Interviewer: The target is the phosphohistidine phosphatase SixA from Moraxella cuniculi, and the binder is a helical miniprotein of 81 residues.

The target's sequence is: MKLILVRHGQATAYCADDAGRDLTEFGRVQAQQTAEYISQHHTVDLIISSPYNRAEQTAKVILAQLATMQPSPKFITLDSITPDDDANVALSNIDRTITTMFGDDNKCVVVVCHMPIVAHLTGKILDKEPVSFQLAECRVIDTPTVVAGFGEQLASFVPTQP

The starting binder's sequence is: SAESRRLRAEFVSLAARILDGTDEERHRLVERLADVHEQARAIGNEILAEAIRRVILIAYEKYGPGGGSEETKEEILRRLQ

Where do they meet?

Designer: The site consists mostly of target loops, including Asp104 to Asn106, Asp127 and the stretch from Pro144 to Phe150, along with Asp95 and Thr99 on a helix and Asp142 on a strand. All the structures and binding effects we discuss are computed predictions, with no measurements behind them.

Interviewer: The starting binder is our baseline until a mutant improves on it. What does replacing its glutamate 74 with glutamine do?

Designer: Glu74, on helix 4, has no lasting contact with the target. Predicted affinity is essentially unchanged, and the baseline stays. Glutamine makes no steady contact either, probably because the position lies outside the interface.

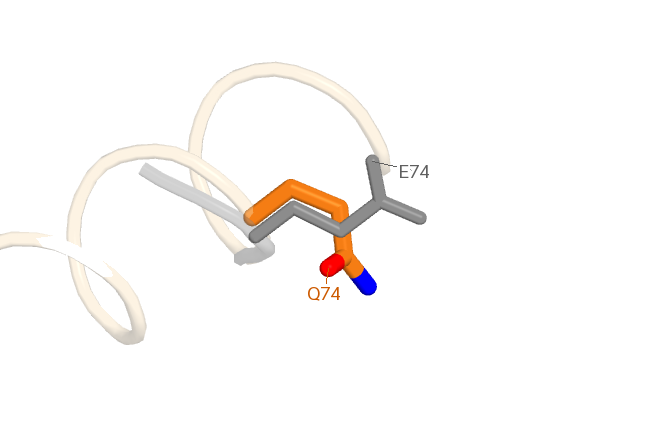
Glutamate 74 to glutamine, with the old side chain gray and the new one orange; target residues, blue in close-ups, are too distant to appear. Dashes in these pictures mark polar contacts in a single prediction; the text goes by what most predictions agree on, which may be fewer bonds.

Interviewer: What about alanine 51 to serine together with isoleucine 52 to threonine?

Designer: Both are on helix 3, where Ala51 rests against the target's Pro144 and Ile52 has no steady partner on the target. The mutant is predicted to bind about as well as the baseline, so neither replacement is kept. Ser51 adds a hydrogen bond to the Pro144 backbone, Thr52 stays out of contact, and binder Ile47 reaches target Asp105. However, the binder's Arg8 and Ile58 lose contacts, so gains and losses may cancel.

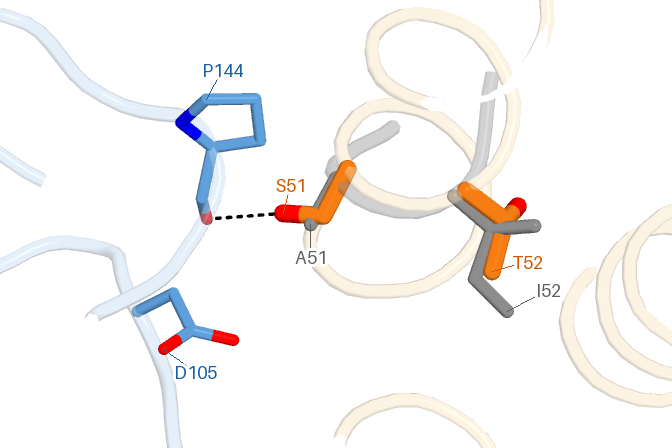
Alanine 51 to serine and isoleucine 52 to threonine, with the target's Asp105 and Pro144.

Interviewer: And lysine 62 to leucine?

Designer: Lys62, on helix 3, forms a salt bridge with target Asp127 and a hydrogen bond to the backbone of target Gly149. Predicted affinity falls sharply. Leucine only grazes Gly149, and the binder's Arg8 and Leu19 also lose contacts. The likely cause is the missing amino group, since a hydrocarbon side chain can neither pair with an acid nor donate a hydrogen bond.

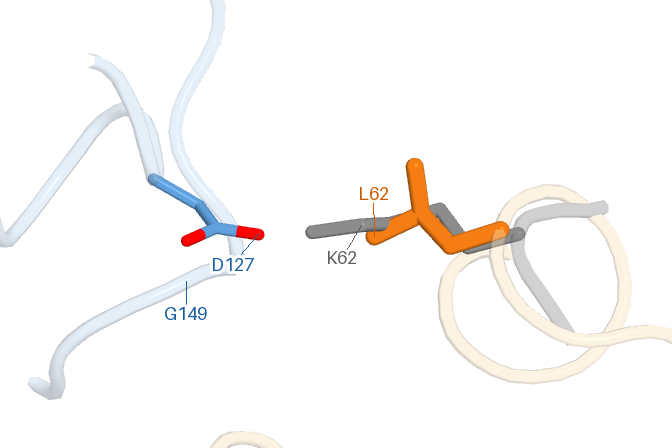
Lysine 62 to leucine, beside the target's Asp127 and Gly149.

Interviewer: How does arginine 8 to tyrosine fare alongside leucine 19 to tyrosine?

Designer: Arg8, on helix 1, makes salt bridges with the target's Asp95 and Asp105 and hydrogen bonds to its Thr99 and Thr145. Leu19, in a loop, lies against target Asp127, Ala148 and Gly149. This mutant is predicted to bind far worse. Tyr8 still touches the target and bonds to Thr145, but both salt bridges vanish. Tyr19 keeps leucine's neighbors and adds a hydrogen bond to Asp127. Losing the charge is a plausible cause, though the two replacements cannot be separated here.

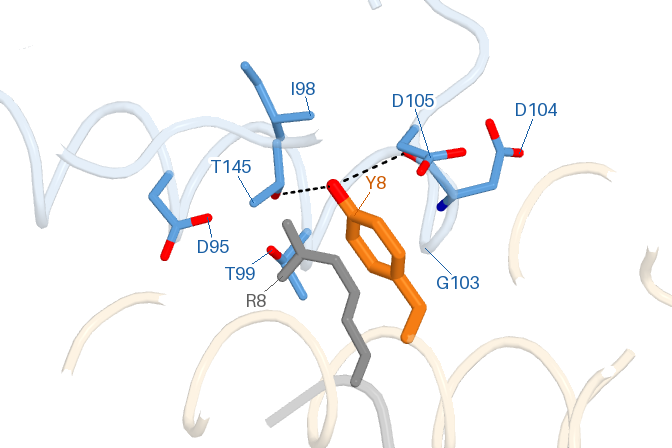
Arginine 8 to tyrosine, among target residues including Asp95, Thr99, Asp105 and Thr145.

Interviewer: What happens with alanine 59 to aspartate?

Designer: Ala59, on helix 3, just brushes the target's Phe150. The replacement is expected to hurt. Aspartate finds no steady partner on the target, so the contacts explain little. Its charge may be awkward here, and it generally supports a helix less well than alanine.

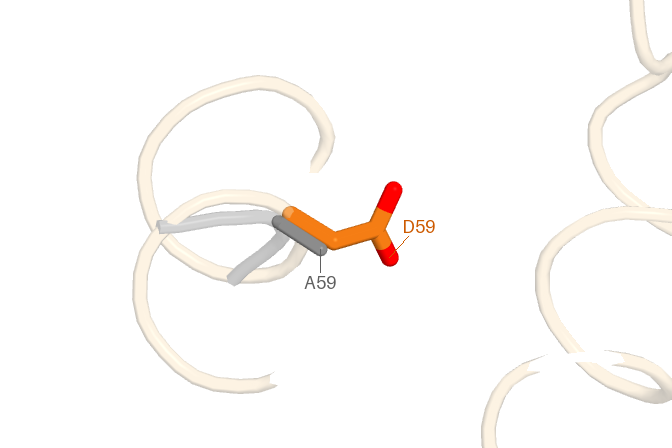
Alanine 59 to aspartate, with no target residue near enough to be drawn.

Interviewer: What about arginine 5 to leucine with valine 55 to isoleucine?

Designer: Arg5, on helix 1, has no stable target contact, while Val55, on helix 3, sits against the target's Pro144 and Phe150. Predicted affinity rises, and both replacements enter the baseline. Leu5 lightly touches target Gly103, and Ile55 keeps valine's partners. Its extra carbon may fill the space by those two rings more snugly, but neither replacement can take the credit alone. Meanwhile, binder Arg8 stops packing against target Thr99, and binder Ala51 loses its contact with Pro144.

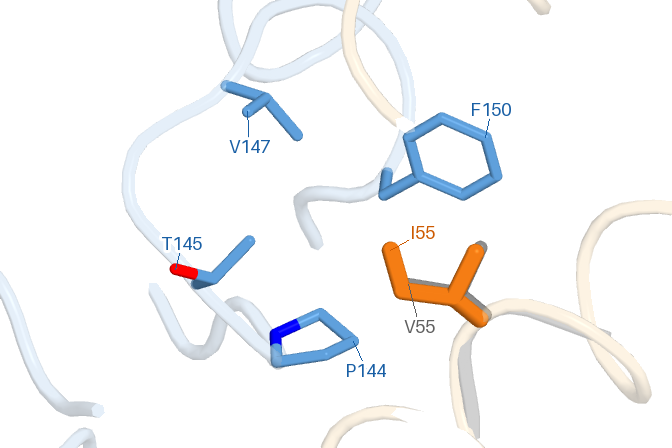
Valine 55 to isoleucine, with the target's Pro144, Thr145, Val147 and Phe150.

Interviewer: From that baseline, what does alanine 51 to methionine do?

Designer: Ala51 now rests against target Asp105. The mutant is predicted to bind much worse. Methionine reaches the target's Asp104 and Thr145, while binder Arg8 trades its Asp105 salt bridge for one with Asp104, and binder Ile47 shifts from target Asn106 to Asp104. Since the earlier serine mutant is tolerated, the trouble is probably bulk that displaces neighboring contacts.

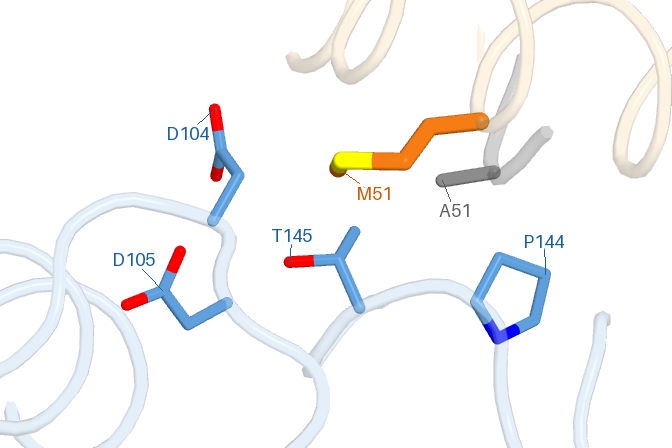
Alanine 51 to methionine, with the target's Asp104, Asp105, Pro144 and Thr145.

Interviewer: And tyrosine 63 to histidine?

Designer: Tyr63, on helix 3, makes only glancing contact with target Asp127. Predicted affinity falls. Histidine has no steady contact with the target, but so small a loss does not clearly explain the result.

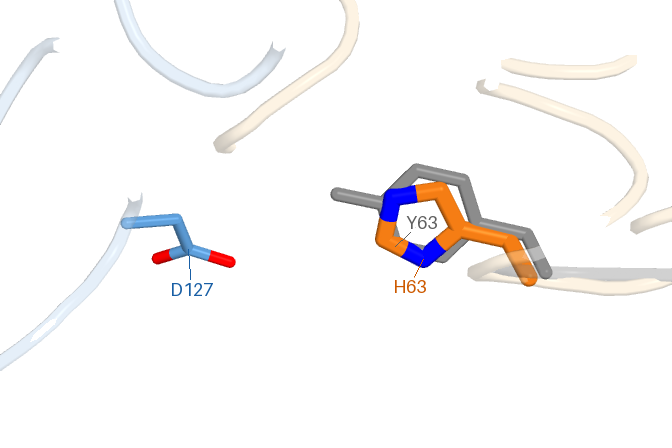
Tyrosine 63 to histidine, near the target's Asp127.

Interviewer: What comes of leucine 19 to tryptophan plus alanine 51 to tyrosine?

Designer: Leu19 lies against the target's Asp127, Ala148 and Gly149, and Ala51 against its Asp105. The pair is expected to hurt badly. The binder can no longer be placed reliably on the target, so there are no new contacts to trust. Either large ring, or both, may be too big to fit.

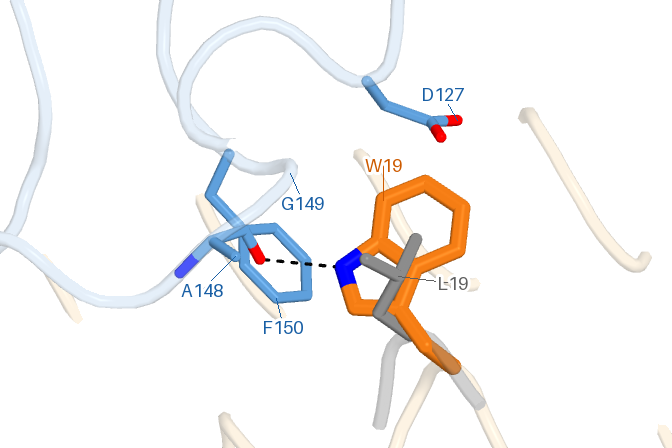
Leucine 19 to tryptophan, with the target's Asp127, Ala148, Gly149 and Phe150.

Interviewer: How about arginine 8 to serine with isoleucine 47 to arginine?

Designer: Arg8 bridges the target's Asp95 and Asp105, and Ile47, on helix 3, leans on its Asn106. Predicted affinity falls steeply. Ser8 bonds to the backbone of target Gly103 but loses arginine's salt bridges and threonine contacts. Arg47 still touches Asn106, yet brings positive charge close to target Lys107. Both the lost attraction and the added repulsion could contribute, despite a new contact between binder Val12 and target Thr145.

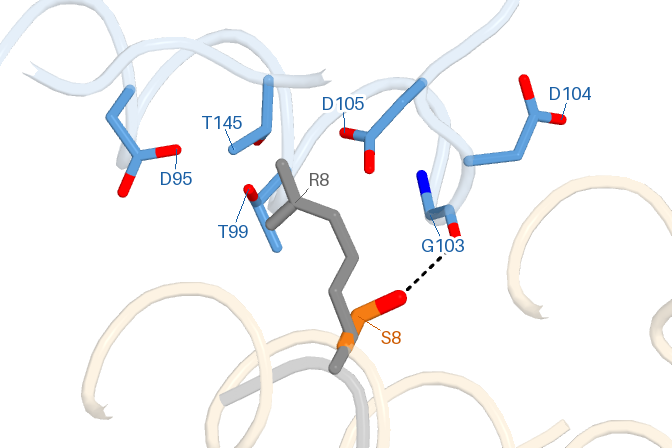
Arginine 8 to serine, among target residues including Asp95, Gly103 and Asp105.

Interviewer: What does alanine 59 to glutamine give?

Designer: Ala59 is only just in reach of target Phe150. The mutant is predicted to bind worse. Glutamine grazes the same ring, so the contacts offer no explanation. With aspartate also unfavorable, the position may prefer a small, nonpolar side chain.

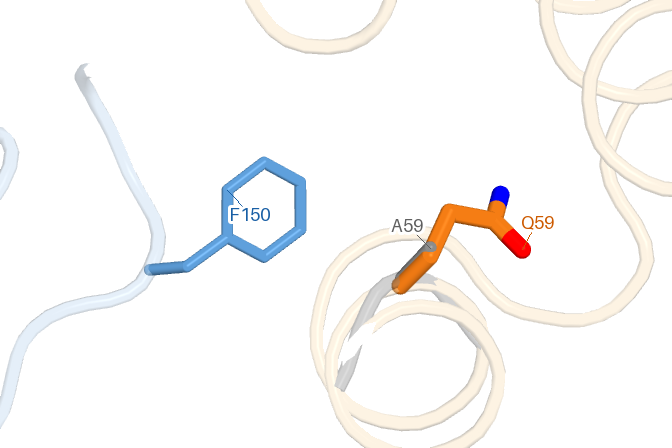
Alanine 59 to glutamine, beside the target's Phe150.

Interviewer: And alanine 15 to tryptophan combined with alanine 51 to methionine?

Designer: Ala15, on helix 1, sits against target Val147, and Ala51 against target Asp105. This mutant is predicted to bind far worse, and no dependable arrangement of the complex emerges. Tryptophan may crowd the target's loop, but Met51 is very unfavorable by itself, so the share due to Trp15 is unknown.

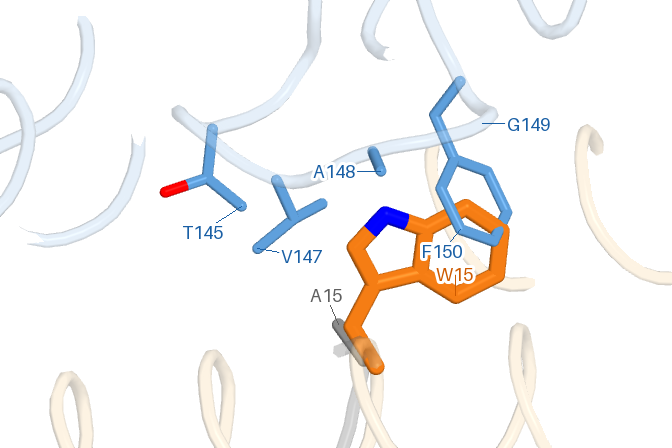
Alanine 15 to tryptophan, laid onto the earlier design's pose, with the target's Thr145 and Val147 to Phe150.

Interviewer: What about arginine 8 to tyrosine with isoleucine 18 to methionine?

Designer: Arg8 pairs with the target's Asp95 and Asp105, while Ile18, also on helix 1, presses against its Phe150. The combination is expected to hurt greatly. Tyr8 makes hydrogen bonds to target Asp95 and Thr145, Met18 stays against Phe150, and binder Leu19 loses touch with target Gly149. Every mutant lacking the positive charge at position 8 does poorly, suggesting that neutral hydrogen bonds are no substitute, although each carries a second replacement.

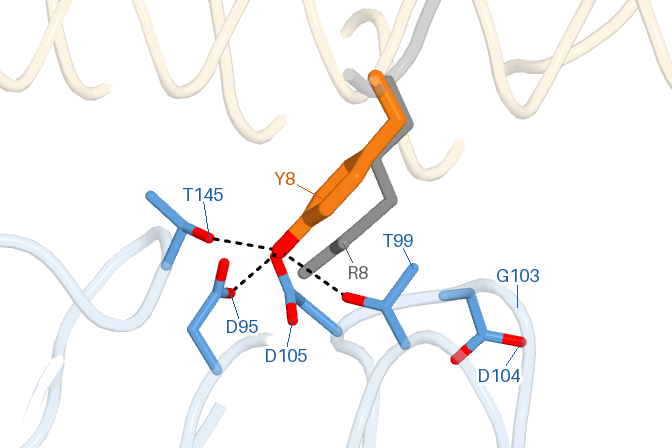
Arginine 8 to tyrosine, with target residues including Asp95, Thr99, Asp105 and Thr145.

Interviewer: How does leucine 19 to phenylalanine turn out?

Designer: Leu19 nestles against the target's Asp127, Ala148 and Gly149. Predicted affinity falls. Phenylalanine touches the same residues, so the contacts alone do not say why. A rigid, flat ring may fit these loops less well than branched leucine, which would agree with the paired mutants containing Tyr19 and Trp19.

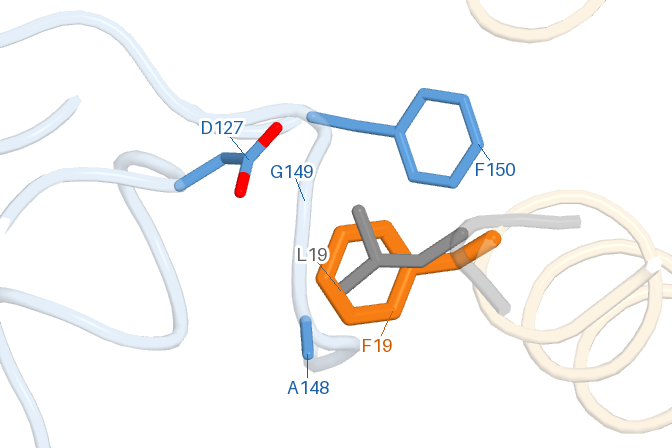
Leucine 19 to phenylalanine, with the target's Asp127, Ala148, Gly149 and Phe150.

Interviewer: What of isoleucine 18 to leucine together with lysine 62 to glutamate?

Designer: Ile18 touches target Phe150, and Lys62 engages target Asp127 and the Gly149 backbone. The mutant is predicted to bind much worse. Leu18 keeps the Phe150 contact, but Glu62 has no steady partner and may be repelled by Asp127. Position 62 is the likelier cause, given the effect of leucine there alone, though Leu18 may contribute.

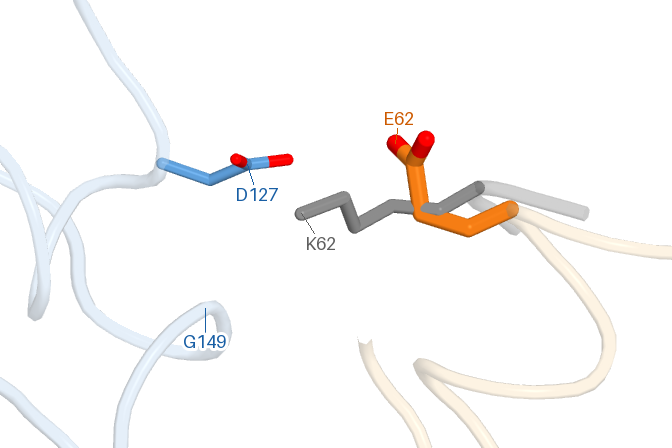
Lysine 62 to glutamate, with the target's Asp127 and Gly149.

Interviewer: And arginine 8 to lysine?

Designer: Arg8 has salt bridges to the target's Asp95 and Asp105 and hydrogen bonds to its Thr99 and Thr145. This mutant is predicted to bind better and becomes the baseline. Lysine keeps both salt bridges and the Thr99 bond, giving up the one to Thr145. Binder Ile47 gains contact with target Asp104, and binder Ala51 returns to target Pro144. Lysine's smaller charged tip may satisfy the aspartates while letting helix 3 settle more closely.

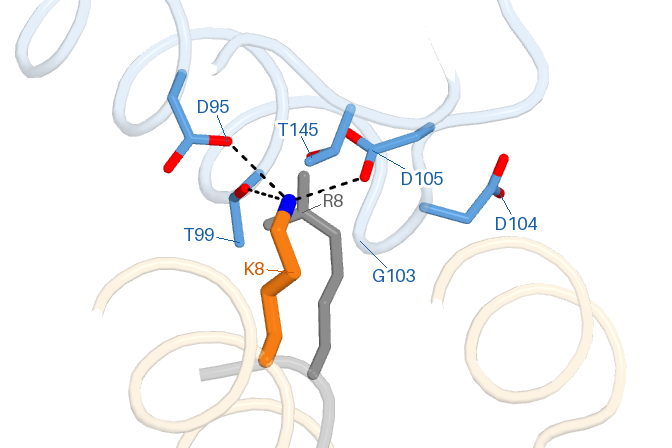
Arginine 8 to lysine, among target residues including Asp95, Thr99, Asp105 and Thr145.

Interviewer: Which design comes out best overall?

Designer: The one carrying arginine 5 to leucine, arginine 8 to lysine and valine 55 to isoleucine. It is predicted to bind better than the starting binder, and its interface is modelled with confidence.

Its sequence is: SAESLRLKAEFVSLAARILDGTDEERHRLVERLADVHEQARAIGNEILAEAIRRIILIAYEKYGPGGGSEETKEEILRRLQ

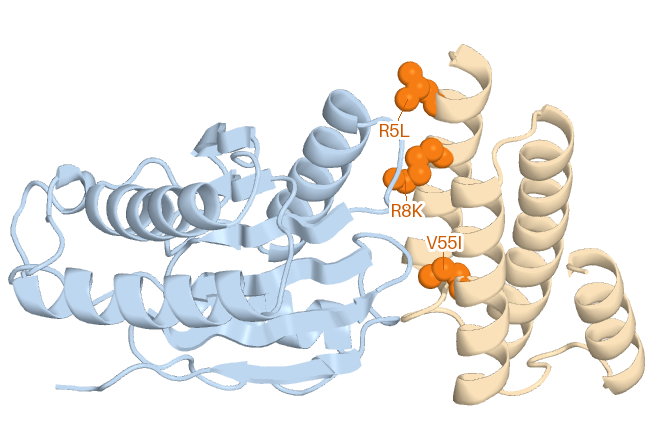
The whole final complex, with the target pale blue, the binder pale orange and the side chains that differ from the start as orange spheres.

Interviewer: So what does this target want from a binder?

Designer: The predictions favor two positive charges flanking a closely fitted nonpolar patch. Binder position 8 pairs with the target's Asp95 and Asp105, with lysine preferred over arginine, and binder Lys62 engages target Asp127 and Gly149. Between them, the binder's Ile55 and Ile58 cover target Pro144 and Phe150, with its Ile18 also on Phe150. Binder Phe11 meets target Thr145 and binder Arg54 pairs with target Asp142, though no mutant tests either.

The predictions also favor keeping the binder's Leu19, Ala59 and Tyr63, and a small side chain at 51. They argue against removing either positive charge, putting an aromatic ring at 19, adding bulk at 51, or placing larger polar residues at 59. Tryptophan at 15 and arginine at 47 are suspect too, but that evidence comes only from paired replacements.